A tyrosine stands out at this site, offering a ring to pack against and a hydroxyl for hydrogen bonding beside a largely nonpolar helical surface. It belongs to the target, a Mur ligase C-terminal domain-containing protein from Alphaproteobacteria. All structures and outcomes here are computed rather than measured, so real binding may differ.

Target sequence: MQRLPPGPLVGRAPEGTEVWLDGGHNTAGGAAVAAALGELEERYARPLVLIVGMLGTKDVTGFLAHFVGLAREVVAVPVPGNDAALPAHMVAAAASALGLTASVAPDVATALHGLNTYPLSPEPRILICGSLYLAGAVLAENLSPPA

Starting design, a 94-residue minibinder: MSAREKLIKILSDALDYLSDEEAAEFADSILSKAEDGDESFRELSQDLKFLLFLYDLYEKSKKKGASEEILEIIKDIIKALVEEIIETYKKSSQ

Computed backbone of the complex, before any changes:
Amino acid sequence: MQRLPPGPLVGRAPEGTEVWLDGGHNTAGGAAVAAALGELEERYARPLVLIVGMLGTKDVTGFLAHFVGLAREVVAVPVPGNDAALPAHMVAAAASALGLTASVAPDVATALHGLNTYPLSPEPRILICGSLYLAGAVLAENLSPPA
Amino acid sequence: MSAREKLIKILSDALDYLSDEEAAEFADSILSKAEDGDESFRELSQDLKFLLFLYDLYEKSKKKGASEEILEIIKDIIKALVEEIIETYKKSSQ
Repeated sequence: MQRLPPGPLVGRAPEGTEVWLDGGHNTAGGAAVAAALGELEERYARPLVLIVGMLGTKDVTGFLAHFVGLAREVVAVPVPGNDAALPAHMVAAAASALGLTASVAPDVATALHGLNTYPLSPEPRILICGSLYLAGAVLAENLSPPA
Repeated sequence: MSAREKLIKILSDALDYLSDEEAAEFADSILSKAEDGDESFRELSQDLKFLLFLYDLYEKSKKKGASEEILEIIKDIIKALVEEIIETYKKSSQ
């Protein structure tokens, strides 16, 4: 789990927002990420928002379960570039079934921008997670030169 | 660089316990399985395409003078994907 530097994608988030990236996608990866986030919460309490895209070959419920009681909300997004990508509404449905507040966005940029329409206080900590394919796409977008 | 040359470099960098010769042998084995066209290796083929994409992203970013923090993020994702490819390869070889 690593914090993203400033860039075109991170710049879509509300000012003062922490944006983190992880490729974790299985139950063990979810546990490790949740533990790291718990430590950050102890040092600097912020509402946690997950932006999640997952492949249908993974245990979606097992991964999301680690964030029950930790995440304020989940925004599900599609995963580009893999035939096994789970539709975002199915990821959101899995999160809702666990009792998490969940919604859908068409991509990460839209999910980040959407947080400006309902401000959280203090400014949120955002984790983009659920697949290595999503992590790679996010990096490619955030490292793009400005147009 | 060819896909083979890129993969050898990726494996050598990500798996620091491999000699260059061992990385080349492993690369050839992975590429051979991915090229068989068998549907059972579809996941491996997709992972290899993505791995090569990440390598190109890393090299392009380095050439443009990206910070060490940015380059480290890309390398961490490459390493995680290499570990997944190894697991997929081992399962398909049993």

The tyrosine is the target's Y133, and its nonpolar neighbors include L132, G136, L139, A140 and L143. The binder meets them with helices 3 and 4, which also reach the target's Q2, K58 and D83. Every edit is to the binder, and each variant is built on and compared with the incumbent, the best design so far.

The first variant changes Q to L at position 46, A to E at 80 and E to Q at 84. Q46 hydrogen-bonds to the backbone of target D83, A80 rests on target L132, and E84 bonds to target H25 and K58. The variant ranks lower. L46 keeps only a backbone bond to target Y133, Q84 loses the salt bridge to K58, and E80 presses a charge against L132. Any of these could contribute.

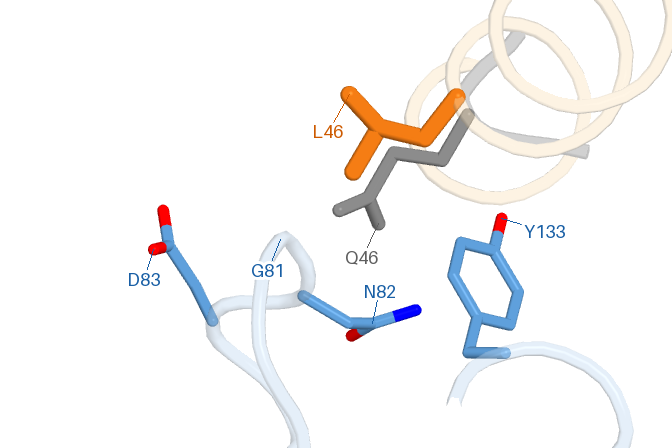
Q to L at position 46 near target N82, D83 and Y133, with the old side chain gray, the new one orange and target residues blue. In every panel, a dashed line is a polar contact in that particular model; the text counts only contacts that most of the models share.

Next come R to P at position 42 and L to V at 54, both in helix 3. R42 forms a salt bridge with target D83, while L54 grazes target G136. Predicted affinity decreases. Neither replacement holds a steady contact, and proline probably both costs the charge pair and strains the helix.

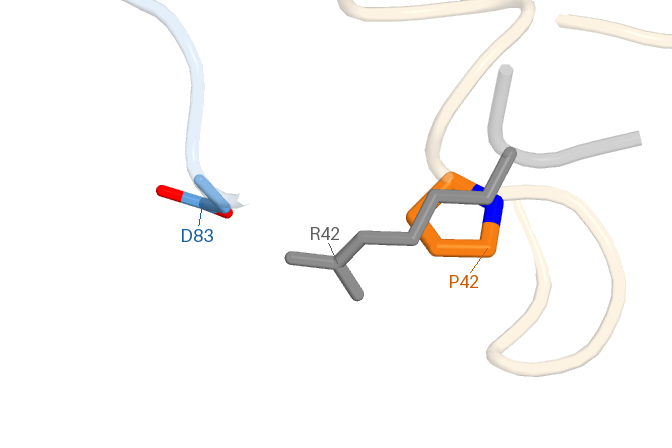
R to P at position 42, beside target D83.

The starting design, still the incumbent, now receives I to E at position 73, which lies on target Q2 and L139, and E to M at 84, the partner of target K58. The ranking is about level, so the incumbent stays. E73 retains only Q2, while M84 settles on target L132. New packing may offset the lost contacts.

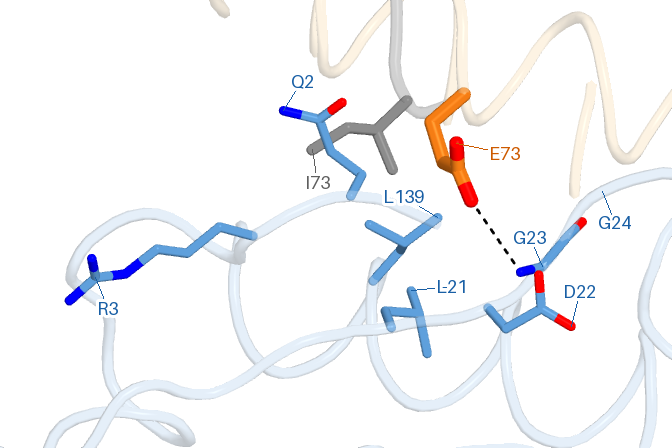
I to E at position 73, near target Q2, R3 and L139.

Another variant makes I to M at position 70 and E to K at 72, in helix 4. I70 sits against target P5 and L143, and E72 only brushes target Q2. This design is predicted to bind more tightly and becomes the incumbent. M70 adds target L139, binder L57 gains L139 and L143, and binder S61 gains L143. K72 remains peripheral, so flexible methionine fitting the nonpolar patch is the likelier cause, though it is not tested alone.

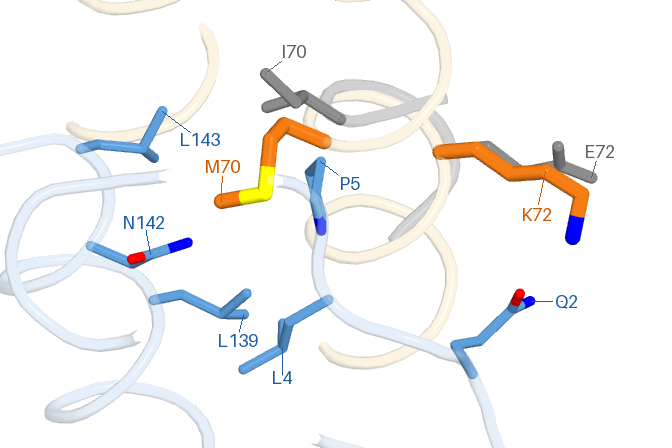
I to M at position 70 and E to K at 72, with target Q2, P5, L139 and L143.

Then come D to Y at position 47, S to L at 61 and D to S at 76. D47 hydrogen-bonds to target Y133, S61 touches target L143, and D76 hydrogen-bonds to target Q2. Predicted affinity decreases sharply. No reliable bound arrangement emerges, leaving no contacts to interpret, although a bulky ring could plausibly crowd Y133.

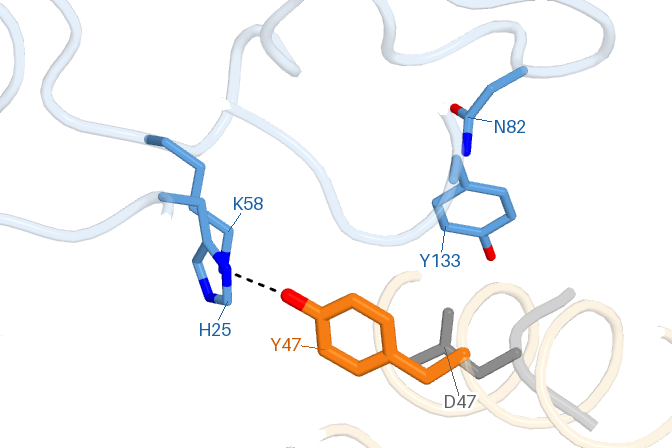
D to Y at position 47, among target K58, N82 and Y133.

The following variant combines E to A at position 35, Q to D at 46 and D to L at 47. E35 is off the interface, Q46 engages target N82, D83 and Y133, and D47 also bonds to Y133. It ranks far lower. D46 and L47 scarcely reach Y133, and binder R42 loses its salt bridge to D83. Leucine has no side-chain hydrogen bond to offer, and D46 may repel D83, so this polar cluster seems to unravel.

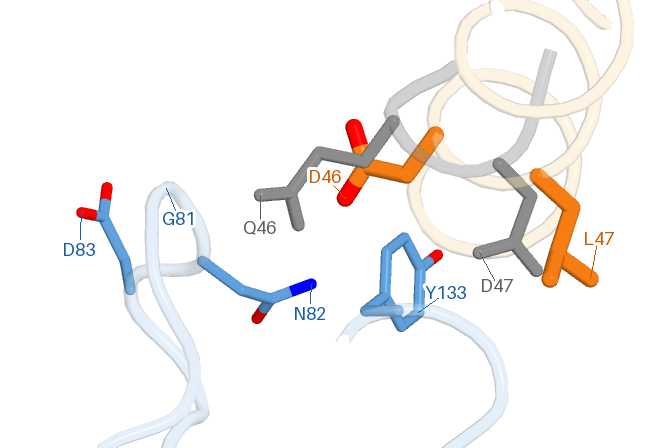
Q to D at position 46 and D to L at 47, near target N82, D83 and Y133.

The next edits are F to W at position 53, A to Q at 66 and L to T at 81. F53 now only skims target G136 and A140, loop residue A66 skims target L143, and L81 rests on target L132. Predicted affinity increases, and all three edits carry forward. W53 covers G136 and A140, whose small size leaves room for a large ring. Q66 packs against target L143 and S144 and hydrogen-bonds to the S144 backbone. These gains probably outweigh T81's fading contact with L132.

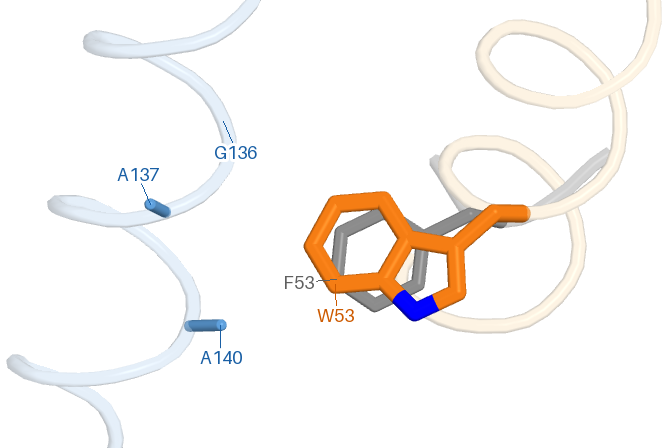
F to W at position 53, facing target G136, A137 and A140.

On this incumbent, the edits are F to H at position 50, which contacts target L132, Y133 and G136, and E to M at 69, which contacts target P5. Predicted affinity hardly moves, and neither is kept. H50 gives up G136 but hydrogen-bonds to the L132 backbone, perhaps an even trade, while M69 still touches P5.

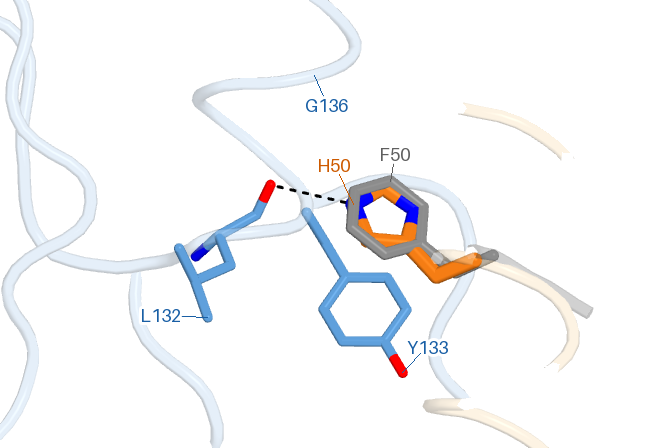
F to H at position 50, with target L132, Y133 and G136.

A further variant brings A to I at position 24, F to L at 50 and I to T at 77. A24 has no steady target contact, F50 covers target L132, Y133 and G136, and I77 meets target L132, A135 and L139. It ranks higher and takes over as incumbent. L50 keeps L132 and Y133, T77 keeps only L139, and binder D76 now packs against target Q2. These mostly reduced contacts do not explain the gain. Smaller side chains may let the helices sit better, or I24 may help the binder's fold.

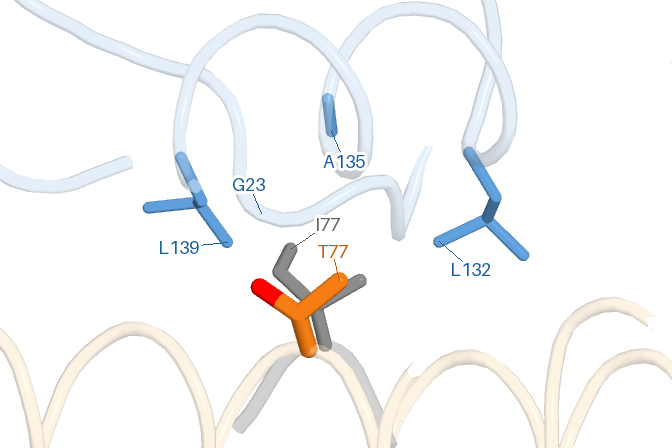
I to T at position 77, near target L132, A135 and L139.

Away from the interface come D to E at position 38, I to V at 86 and Y to H at 89. The variant ranks about the same and is set aside. The new residues, like the old, make no lasting target contact, which probably explains the indifference.

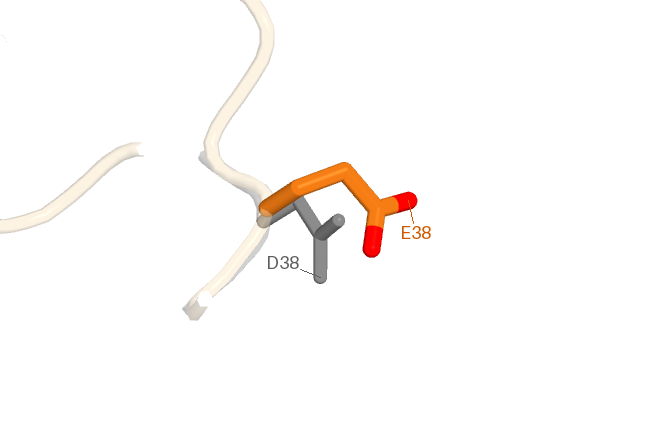
D to E at position 38, with no target residue close enough to draw.

Likewise, S to E at position 32 and Y to F at 55 replace residues without steady target contacts. This variant is predicted to bind more weakly. Neither new residue engages the target, so the contacts give no reason, and an effect within the binder is possible.

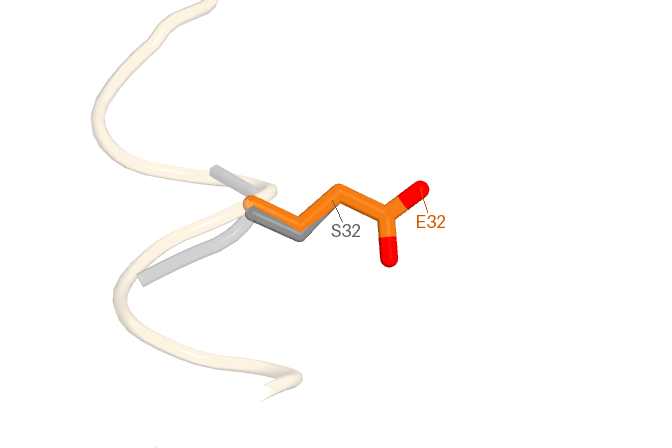
S to E at position 32, with no target residue near enough to show.

The next pair is R to K at position 42, the partner of target D83, and K to A at 64, which grazes target P146. Predicted affinity is essentially unchanged, and the incumbent remains. K42 preserves the salt bridge and A64 loses only a marginal contact, suggesting that either positive side chain serves at 42.

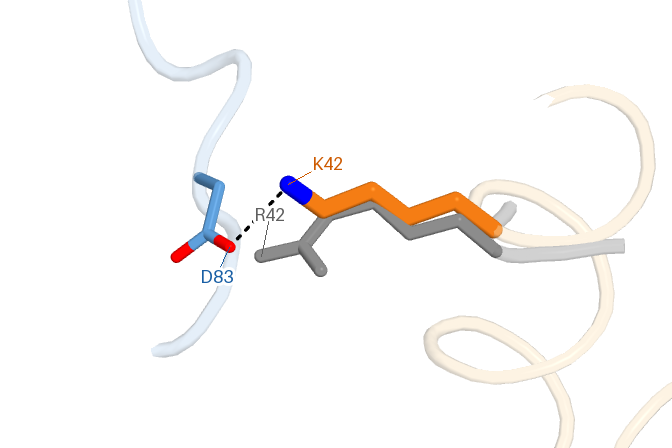
R to K at position 42, next to target D83.

Another variant makes S to A at position 61, now at the fringe of target L143, and I to A at 73, which lies across target Q2, L4 and L139. It ranks alongside the incumbent without replacing it. A61 packs against L143 and A73 makes a backbone bond to Q2, while binder Q46 and D76 lose their bonds to target D83 and Q2. Those bonds and the bulk at 73 appear negotiable.

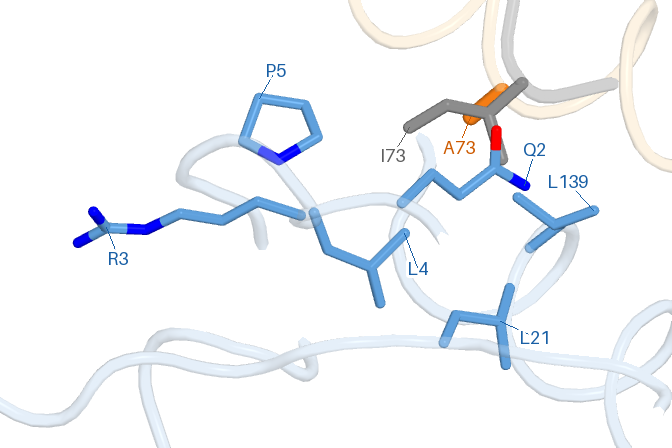
I to A at position 73, near target Q2, L4 and L139.

Then come Q to R at position 66, S to R at 67 and E to Y at 84. Q66 holds target L143 and S144, S67 brushes target P5, and E84 contacts target K58 and L132. The design is predicted to bind far more weakly, with no trustworthy placement on the target. Since methionine was tolerated at 84, losing the salt bridge alone seems insufficient. The added bulk or adjacent positive charges may be responsible.

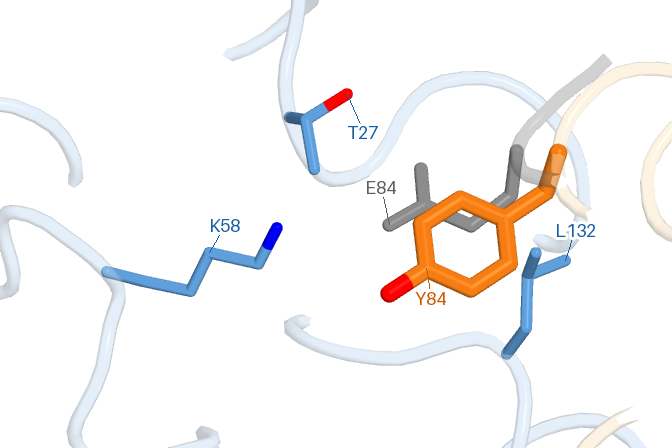
E to Y at position 84, with target T27, K58 and L132.

The next variant has L to T at position 54, Q to I at 66 and M to V at 70. L54 grazes target G136, Q66 bonds to the backbone of target S144, and M70 spans target P5, L139, N142 and L143. Predicted affinity decreases steeply, and the binding geometry is uncertain. Isoleucine cannot make glutamine's side-chain bond and valine lacks methionine's reach, so this end of the interface may lose its hold.

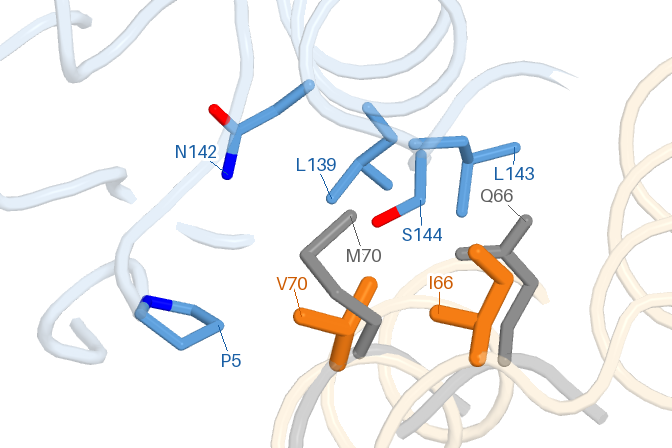
M to V at position 70 and Q to I at 66, laid onto the earlier design's pose near target P5, L139, L143 and S144.

Another combination is A to V at position 3, I to A at 73 and K to R at 91. Of the old residues, only I73 holds the target, at Q2, L4 and L139. The ranking shows no real change. A73 again bonds to Q2 through its backbone, and binder Q46 and D76 again lose hydrogen bonds. R91 brings a like charge near target K58, but binder E43 gains a salt bridge to it, so the effects may cancel.

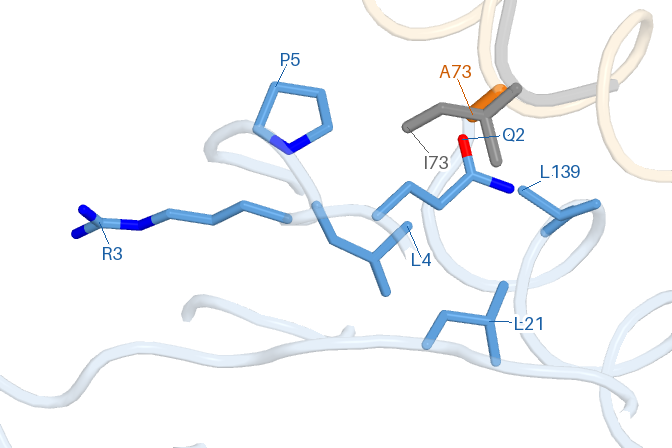
I to A at position 73, with target Q2, P5 and L139.

The best design overall is the standing incumbent, which ranks far higher than the start and has a confidently predicted interface. It carries I24, L50, W53, Q66, M70, K72, T77 and T81.

Final design: MSAREKLIKILSDALDYLSDEEAIEFADSILSKAEDGDESFRELSQDLKLLLWLYDLYEKSKKKGQSEEMLKIIKDTIKATVEEIIETYKKSSQ

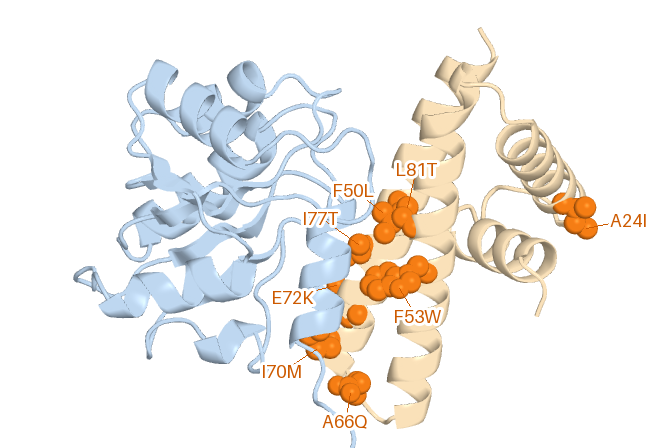
The final complex, with the target pale blue, the binder pale orange and side chains that differ from the start as orange spheres.

The predictions favor a nonpolar center held by polar contacts at its edges, though grouped edits leave individual credit uncertain. In the center, that means leucine at binder position 50 against target L132 and Y133, a large ring at 53 over target G136 and A140, and leucine at 57 on target A140 and L143. A long, flexible side chain at 70 fills the patch around target P5, L139 and L143, supported by I74 and T77.

At the edges, the predictions favor aspartate at 47 for target Y133, glutamine at 46 beside target N82 and D83, a positive charge at 42 for D83, and glutamine at 66 for the target S144 backbone. Position 73 is forgiving, and 84 accepts glutamate or methionine. They argue against proline at 42, a charge at 80, bulky or nonpolar replacements at 47, tyrosine at 84, and giving up Q66 and M70 together.